# Mutating a nanobody against a plasmid stabilization protein

The surface covered by this nanobody had two parts: a strand near the target's N-terminus, and an adjoining helical face where charged side chains lay among aromatic and small ones. The target was a plasmid stabilization protein from the Parcubacteria group.

Target sequence: MYTILQTSSARRQYKKLPRDVAENVAKLFTGEFAEDPFSSTLDIVKLKVPISGYRIRAGDYRILYTVEKKQITVYSIKHRKDAYRR

Starting nanobody sequence: QVQLVESGGGLAQAGGSLRLSCAASGRTDSINVMAWFRQPPGKEREFVAAGIVDTTVTYYADSVKGRFTISRDNAKNTVYLQMNSLKPEDTAVYYCAAAVRFSVYDSEKYDYWGQGTQVTVSS

Residues are numbered sequentially along each chain, without an antibody numbering scheme. In the starting complex, the nanobody's first binding loop, CDR1, met target Arg11. CDR2 lay along the helical face from target Glu23 to Thr30 and also reached Lys15. CDR3 covered the target strand from Thr3 to Gln6, along with Tyr14, Phe29 and Thr30.

All structures and effects on binding were computed, and none was measured. Each candidate carried one mutation in the parent, meaning the best nanobody design up to that point.

## 1. p.Ile52Val

In the starting design, Ile52 of CDR2 rested against target Ala26 and Thr30. When it was shortened to valine, computed binding went up, and the candidate became the parent.

Val52 kept the contact with Ala26 and gave up the one with Thr30. Valine retains isoleucine's branched, nonpolar character with one carbon fewer, so it may have fitted more comfortably against the helix.

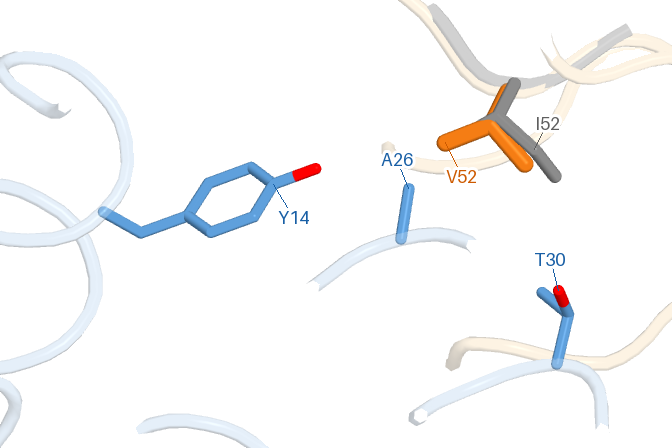
The p.Ile52Val site, with the old side chain in gray, the new one in orange, and target Tyr14, Ala26 and Thr30 in blue. These views use one predicted model apiece and draw its polar contacts as dashes; only those that persist from model to model count as bonds in the text.

## 2. p.Phe102Leu

Leucine replaced Phe102 of CDR3, whose ring sat among target Ile4, Gln6, Tyr14, Phe29 and Thr30. Predicted affinity decreased sharply, and the parent was kept.

The candidate could not be placed on the target with confidence. Leucine is hydrophobic too, but it is smaller and lacks a flat ring, so it probably could not fill the space between the strand and the target's aromatic residues.

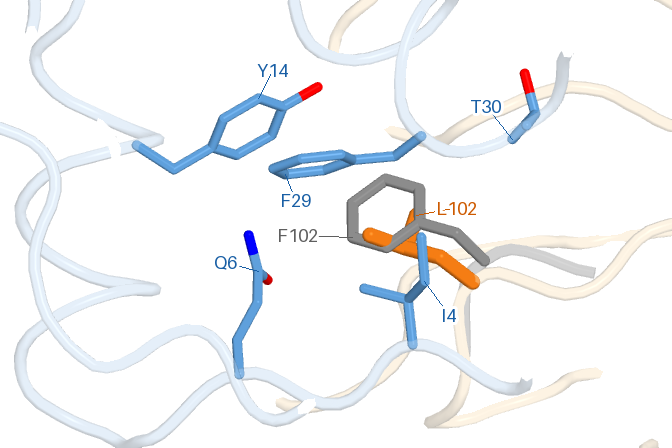
The p.Phe102Leu mutation among target Ile4, Gln6, Tyr14, Phe29 and Thr30.

## 3. p.Ser30Lys

Ser30 of CDR1, which only grazed target Arg11, was changed to lysine. The mutation was predicted to destabilize the complex severely and was discarded.

No reliable binding geometry emerged. A long, positively charged side chain beside an arginine could have caused repulsion, crowding or both, even though the serine it replaced had made so little contact.

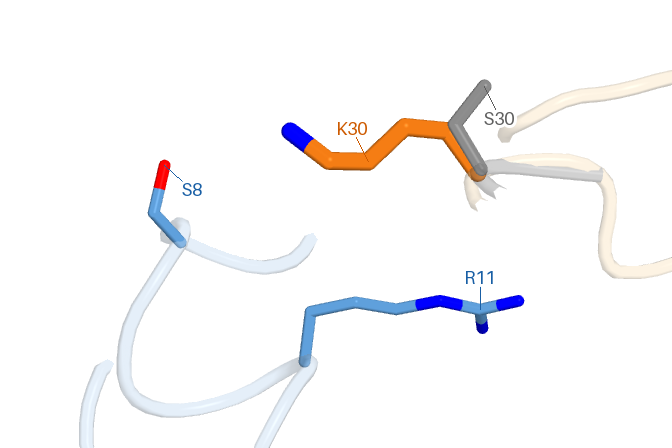
The p.Ser30Lys variant laid onto the parent's pose, with target Ser8 and Arg11.

## 4. p.Asp54Gly

Asp54 of CDR2 had formed a salt bridge with target Lys15 in the starting design, but in the parent the two hardly met. Removing the side chain by mutation to glycine left computed binding about the same, and the parent kept its aspartate.

Gly54 had no consistent contact with the target. The result suggested that this charge pair contributed little to the parent's interface.

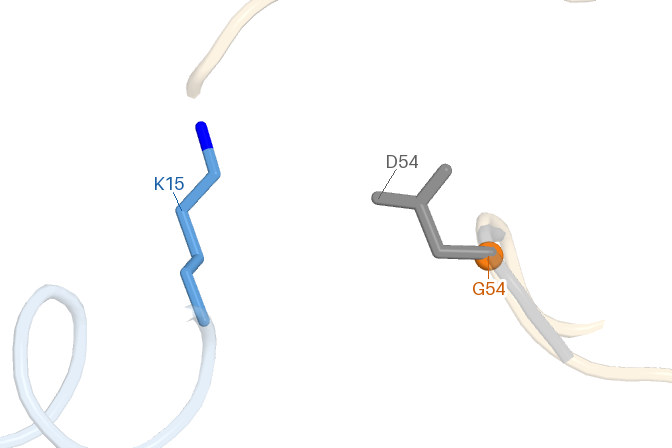
The p.Asp54Gly mutation and target Lys15.

## 5. p.Ser30Arg

This candidate put arginine in place of Ser30, the CDR1 residue at the fringe of target Arg11. Computed binding went down steeply, so serine stayed.

The model offered no trustworthy arrangement of the complex. Arginine has more hydrogen-bonding capacity than lysine, but both are long and positive. Their shared outcome pointed to size or charge as the difficulty, without separating the two.

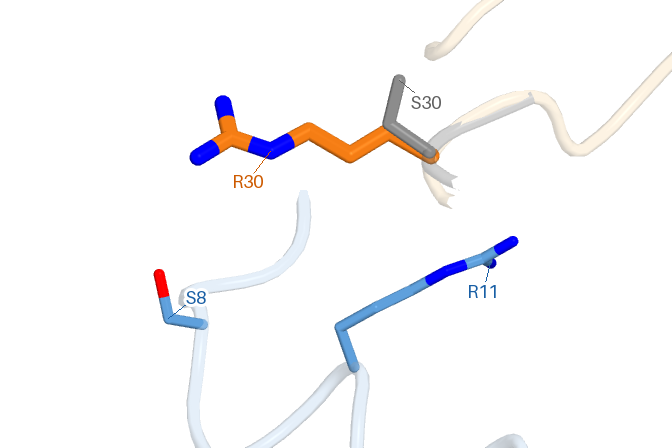
The p.Ser30Arg variant superimposed on the parent's pose, with target Ser8 and Arg11.

## 6. p.Val33Ile

Val33 of CDR1 made no lasting contact with the target and was enlarged to isoleucine. Predicted affinity increased, and the mutation joined Val52 in a new parent.

Ile33 just reached target Thr30, while the nanobody's Phe102 lost its packing against that residue. The extra carbon may have adjusted how the loops sat together, although such a faint new contact did not by itself explain the gain.

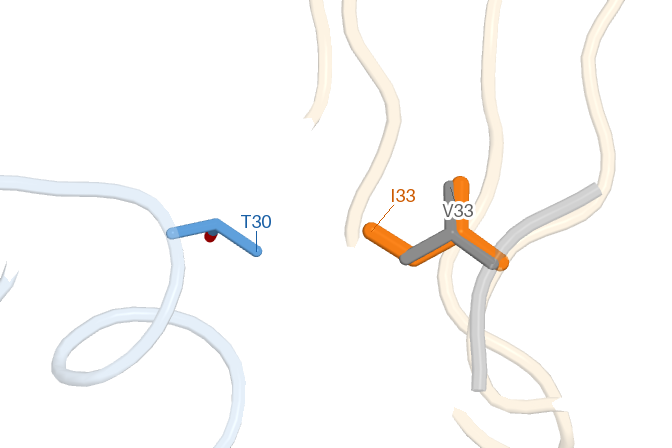
The p.Val33Ile mutation beside target Thr30.

## 7. p.Asp29Glu

Asp29 of CDR1 was linked to target Arg11 by a backbone hydrogen bond. Lengthening it to glutamate made no appreciable difference to predicted affinity, and the mutation was not carried forward.

Glu29 lacked that hydrogen bond and only brushed target Arg11 and Lys15. It still held a negative charge near these basic residues, which may have mattered more than the precise geometry.

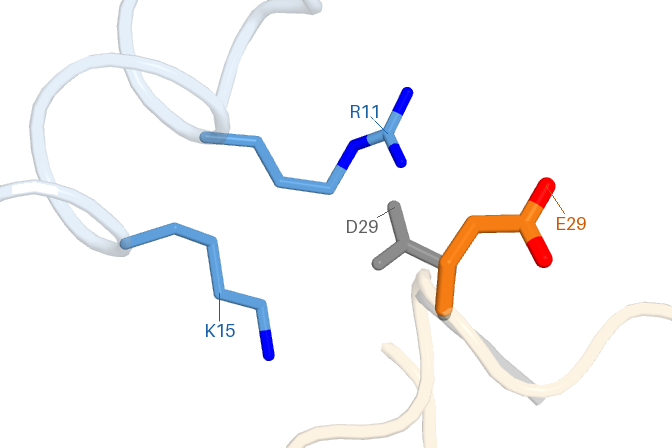
The p.Asp29Glu mutation with target Arg11 and Lys15.

## 8. p.Asp29Gln

The same Asp29, with its backbone hydrogen bond to target Arg11, was next changed to glutamine. Computed binding went down, and the parent was retained.

Gln29 made a backbone hydrogen bond with target Lys15 instead. Glutamine is close to glutamate in size but is neutral, so comparing the two candidates suggested that this basic patch favored a negative charge at position 29.

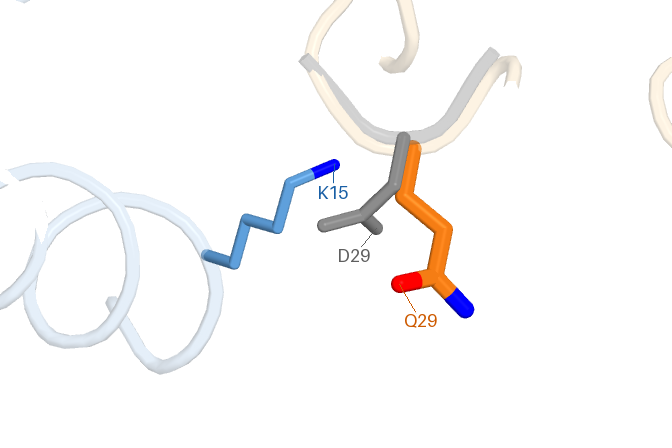
The p.Asp29Gln mutation beside target Lys15.

## 9. p.Thr56Ile

Thr56 of CDR2 lay against target Glu23 and held it through both backbone and side-chain hydrogen bonds. Its replacement by isoleucine was predicted to destabilize the complex greatly and was not kept.

Ile56 still touched Glu23, but the hydrogen bonds were gone, and the neighboring nanobody residue Thr55 no longer packed against target Ala26. Isoleucine is branched like threonine but has no hydroxyl, so it probably left the carboxylate facing a nonpolar surface without a bonding partner.

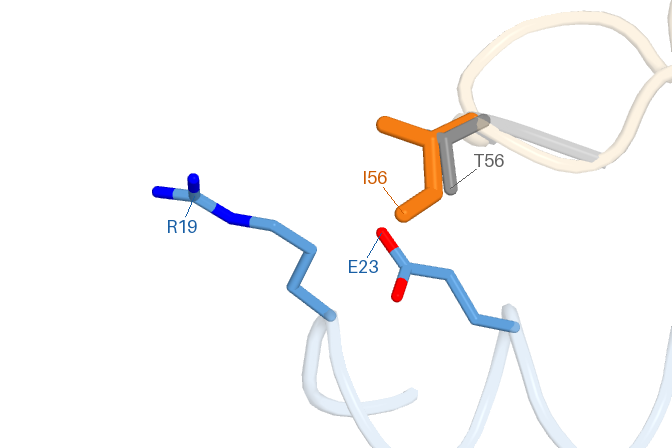
The p.Thr56Ile mutation with target Arg19 and Glu23.

## 10. p.Phe102Leu

Leucine was tried at position 102 again, now in the parent carrying Ile33. Here Phe102 contacted target Ile4, Gln6, Tyr14 and Phe29, and its backbone was hydrogen-bonded to that of Ile4. Computed binding went far down, and phenylalanine remained.

Once more, the bound position was uncertain. Leucine can make the same backbone bond in principle, which implied that the ring was needed to seat this part of CDR3.

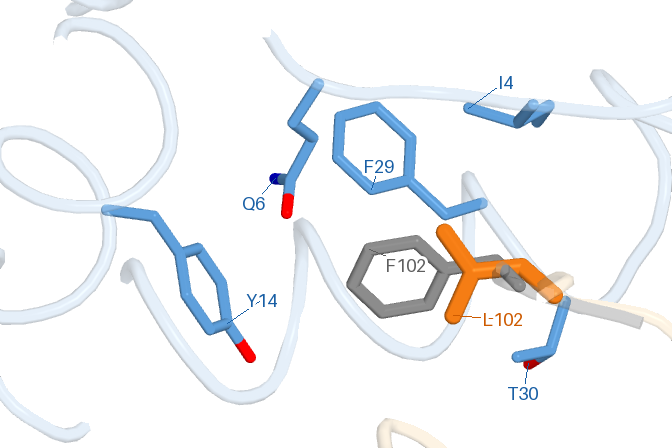
The p.Phe102Leu site with target Ile4, Gln6, Tyr14, Phe29 and Thr30.

## 11. p.Tyr59Ile

Tyr59 of CDR2 both packed against target Thr30 and formed a hydrogen bond with it. Substituting isoleucine was predicted to stabilize the complex, and the new parent carried Ile33, Val52 and Ile59.

Ile59 preserved the packing without the hydrogen bond. A compact nonpolar side chain may have suited the surface around Thr30 better. Hydrogen bonds at an interface also compete with bonds to water, so losing one can cost little.

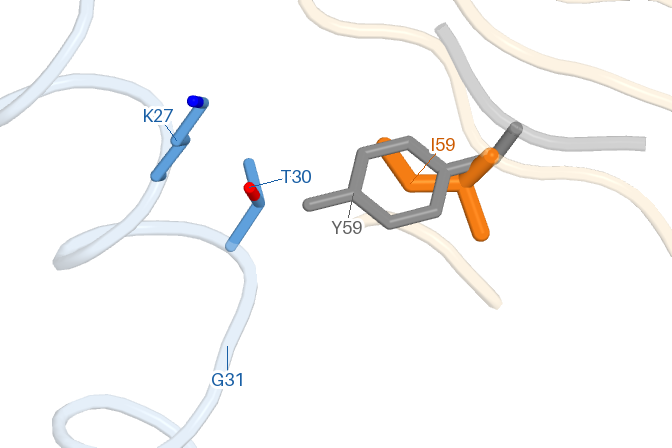
The p.Tyr59Ile mutation with target Lys27, Thr30 and Gly31.

## 12. p.Asn32Asp

Asn32 of CDR1, a hydrogen-bond partner of target Arg11, was exchanged for the similarly shaped but charged aspartate. Predicted affinity decreased, and asparagine was retained.

Asp32 formed a salt bridge with Arg11, but the nanobody's Arg101 lost its contact with target Leu5. The ion pair may not have repaid the cost of stripping water from a charge, or it may have shifted CDR3. The apparent preference for an acid at position 29 did not extend to this site.

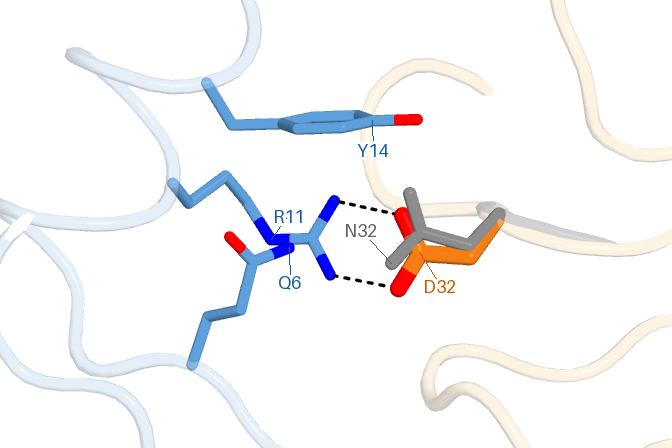
The p.Asn32Asp mutation with target Gln6, Arg11 and Tyr14.

## 13. p.Ile33Arg

Arginine replaced Ile33 of CDR1, which lightly touched target Thr30. A large decrease in predicted affinity followed, and the parent was unchanged.

There was no dependable model from which to read new contacts. Since valine and isoleucine had both been accommodated here, the position probably offered room for a modest nonpolar group but not for a long, charged one.

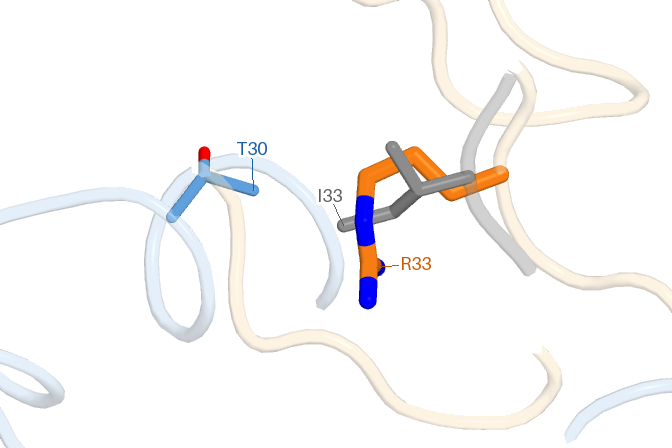
The p.Ile33Arg mutation beside target Thr30.

## 14. p.Phe102Leu

The leucine mutation recurred in the parent that included Ile59. Phe102 still shared a backbone hydrogen bond with target Ile4 and nestled against Ile4, Gln6, Tyr14 and Phe29. The change was predicted to destabilize the complex strongly and was set aside.

The candidate again lacked a convincing bound orientation. The same result in three different parents suggested that the need for the ring did not depend on the mutations at positions 33 and 59.

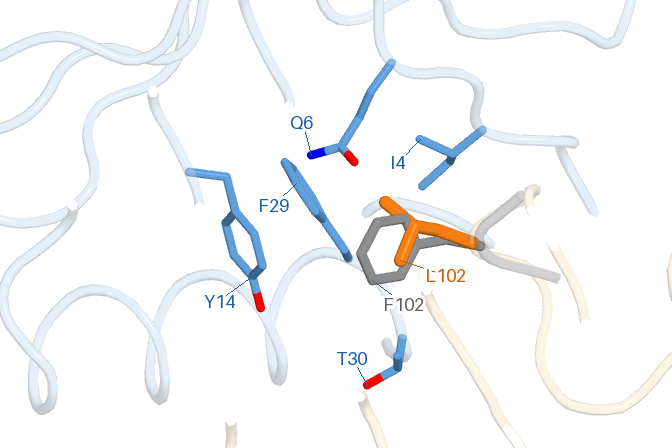
Target Ile4, Gln6, Tyr14, Phe29 and Thr30 around the p.Phe102Leu mutation.

## 15. p.Arg101Met

Arg101 of CDR3 lay across Thr3 and Leu5 of the target strand. With methionine in its place, computed binding went down, so arginine was kept.

Met101 packed against the same residues, and the contacts therefore did not explain the loss. Arginine's charged tip may have contributed through solvation or longer-range electrostatics that methionine could not reproduce.

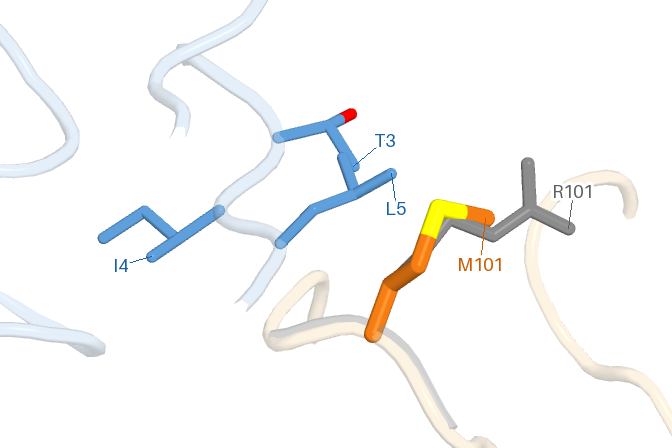
The p.Arg101Met mutation with target Thr3, Ile4 and Leu5.

## 16. p.Val57Asp

Val57 of CDR2, which rested on target Ala26 and Lys27, was mutated to aspartate. Predicted affinity decreased drastically, and the candidate was dropped.

The complex could not be modelled with confidence. Although lysine ends in a positive charge, its stem is hydrocarbon, and together with Ala26 it probably presented a nonpolar surface to valine. A short, charged side chain would be poorly suited to burial there.

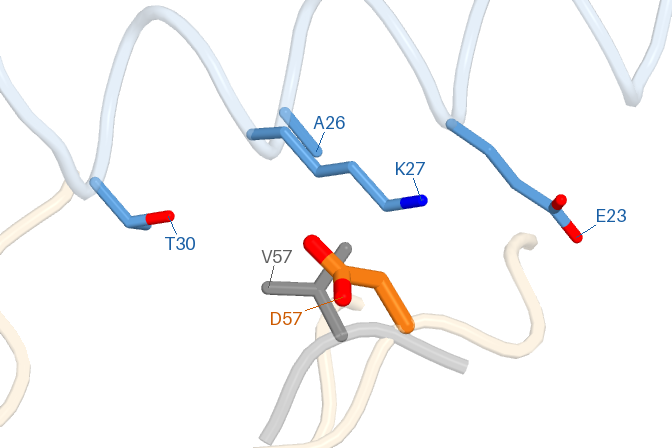
The p.Val57Asp mutation with target Glu23, Ala26, Lys27 and Thr30.

## 17. p.Phe102Asp

Aspartate was substituted for Phe102, which bonded to the backbone of target Ile4 and packed among Ile4, Gln6, Tyr14 and Phe29. Computed binding went down by a wide margin, and the parent stood.

No credible binding mode was found. The mutation presumably combined the loss of ring packing with the penalty of bringing a charge into a largely hydrophobic site.

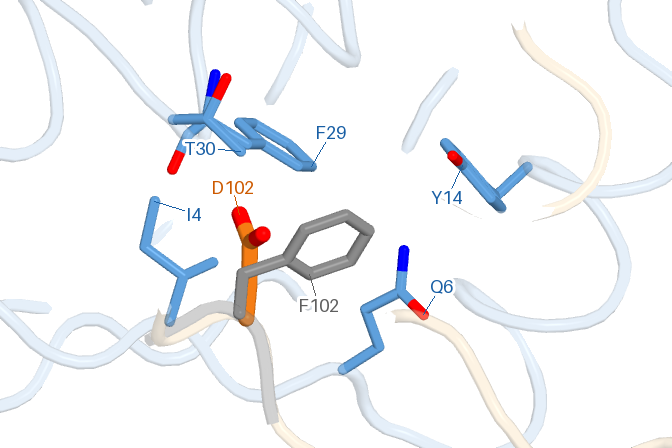
The p.Phe102Asp variant laid onto the parent's pose, with target Ile4, Gln6, Tyr14, Phe29 and Thr30.

## 18. p.Phe102Ala

Mutation to alanine removed the ring through which Phe102 met target Ile4, Gln6, Tyr14 and Phe29. This was predicted to destabilize the complex severely, and phenylalanine was retained.

The nanobody's placement was unresolved. Alanine introduces neither charge nor bulk, so the missing ring was the simplest explanation, and it also fitted the leucine and aspartate results.

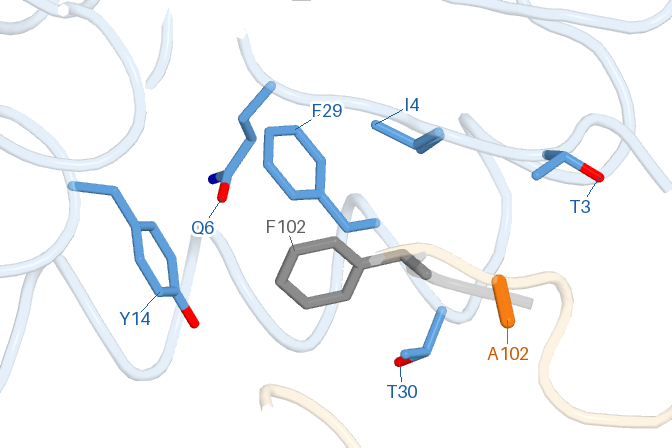
The p.Phe102Ala variant overlaid on the parent's pose, with target Thr3, Ile4, Gln6, Tyr14, Phe29 and Thr30.

## The final design and the target's preferences

The best design was candidate 11, which combined p.Val33Ile, p.Ile52Val and p.Tyr59Ile. Its predicted affinity was far higher than that of the starting nanobody, and its interface was modelled with confidence.

Final nanobody sequence: QVQLVESGGGLAQAGGSLRLSCAASGRTDSINIMAWFRQPPGKEREFVAAGVVDTTVTIYADSVKGRFTISRDNAKNTVYLQMNSLKPEDTAVYYCAAAVRFSVYDSEKYDYWGQGTQVTVSS

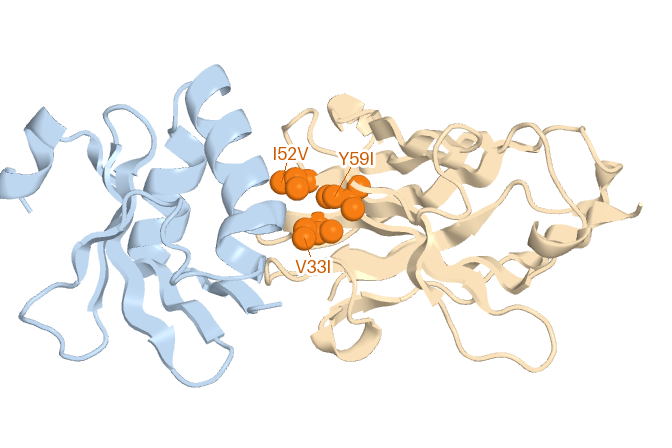
The whole final complex, with the target in pale blue, the nanobody in pale orange, and side chains that differ from the start as orange spheres.

In CDR3, the predictions favored phenylalanine at position 102, with its backbone paired to target Ile4 and its ring against Tyr14 and Phe29. Arginine was preferred to methionine at position 101, over target Thr3 and Leu5. Nanobody Val104, Tyr105 and Lys109 also touched the target in the final model but were never varied.

Along the helical face, the predictions favored the hydrogen-bonding Thr56 opposite target Glu23. Around target Ala26, Lys27 and Thr30, they favored compact, branched, nonpolar side chains: Ile33, Val52, Val57 and Ile59. Every predicted gain arose in this region. Near target Arg11 and Lys15, the preferred CDR1 had an acid at position 29, the small serine at 30 and the neutral asparagine at 32.

The changes to avoid, according to these predictions, were loss of the ring at nanobody position 102, loss of the hydroxyl at 56, long positive side chains at 30 or 33, and an acid at 32 or 57, even with a positive target residue close by.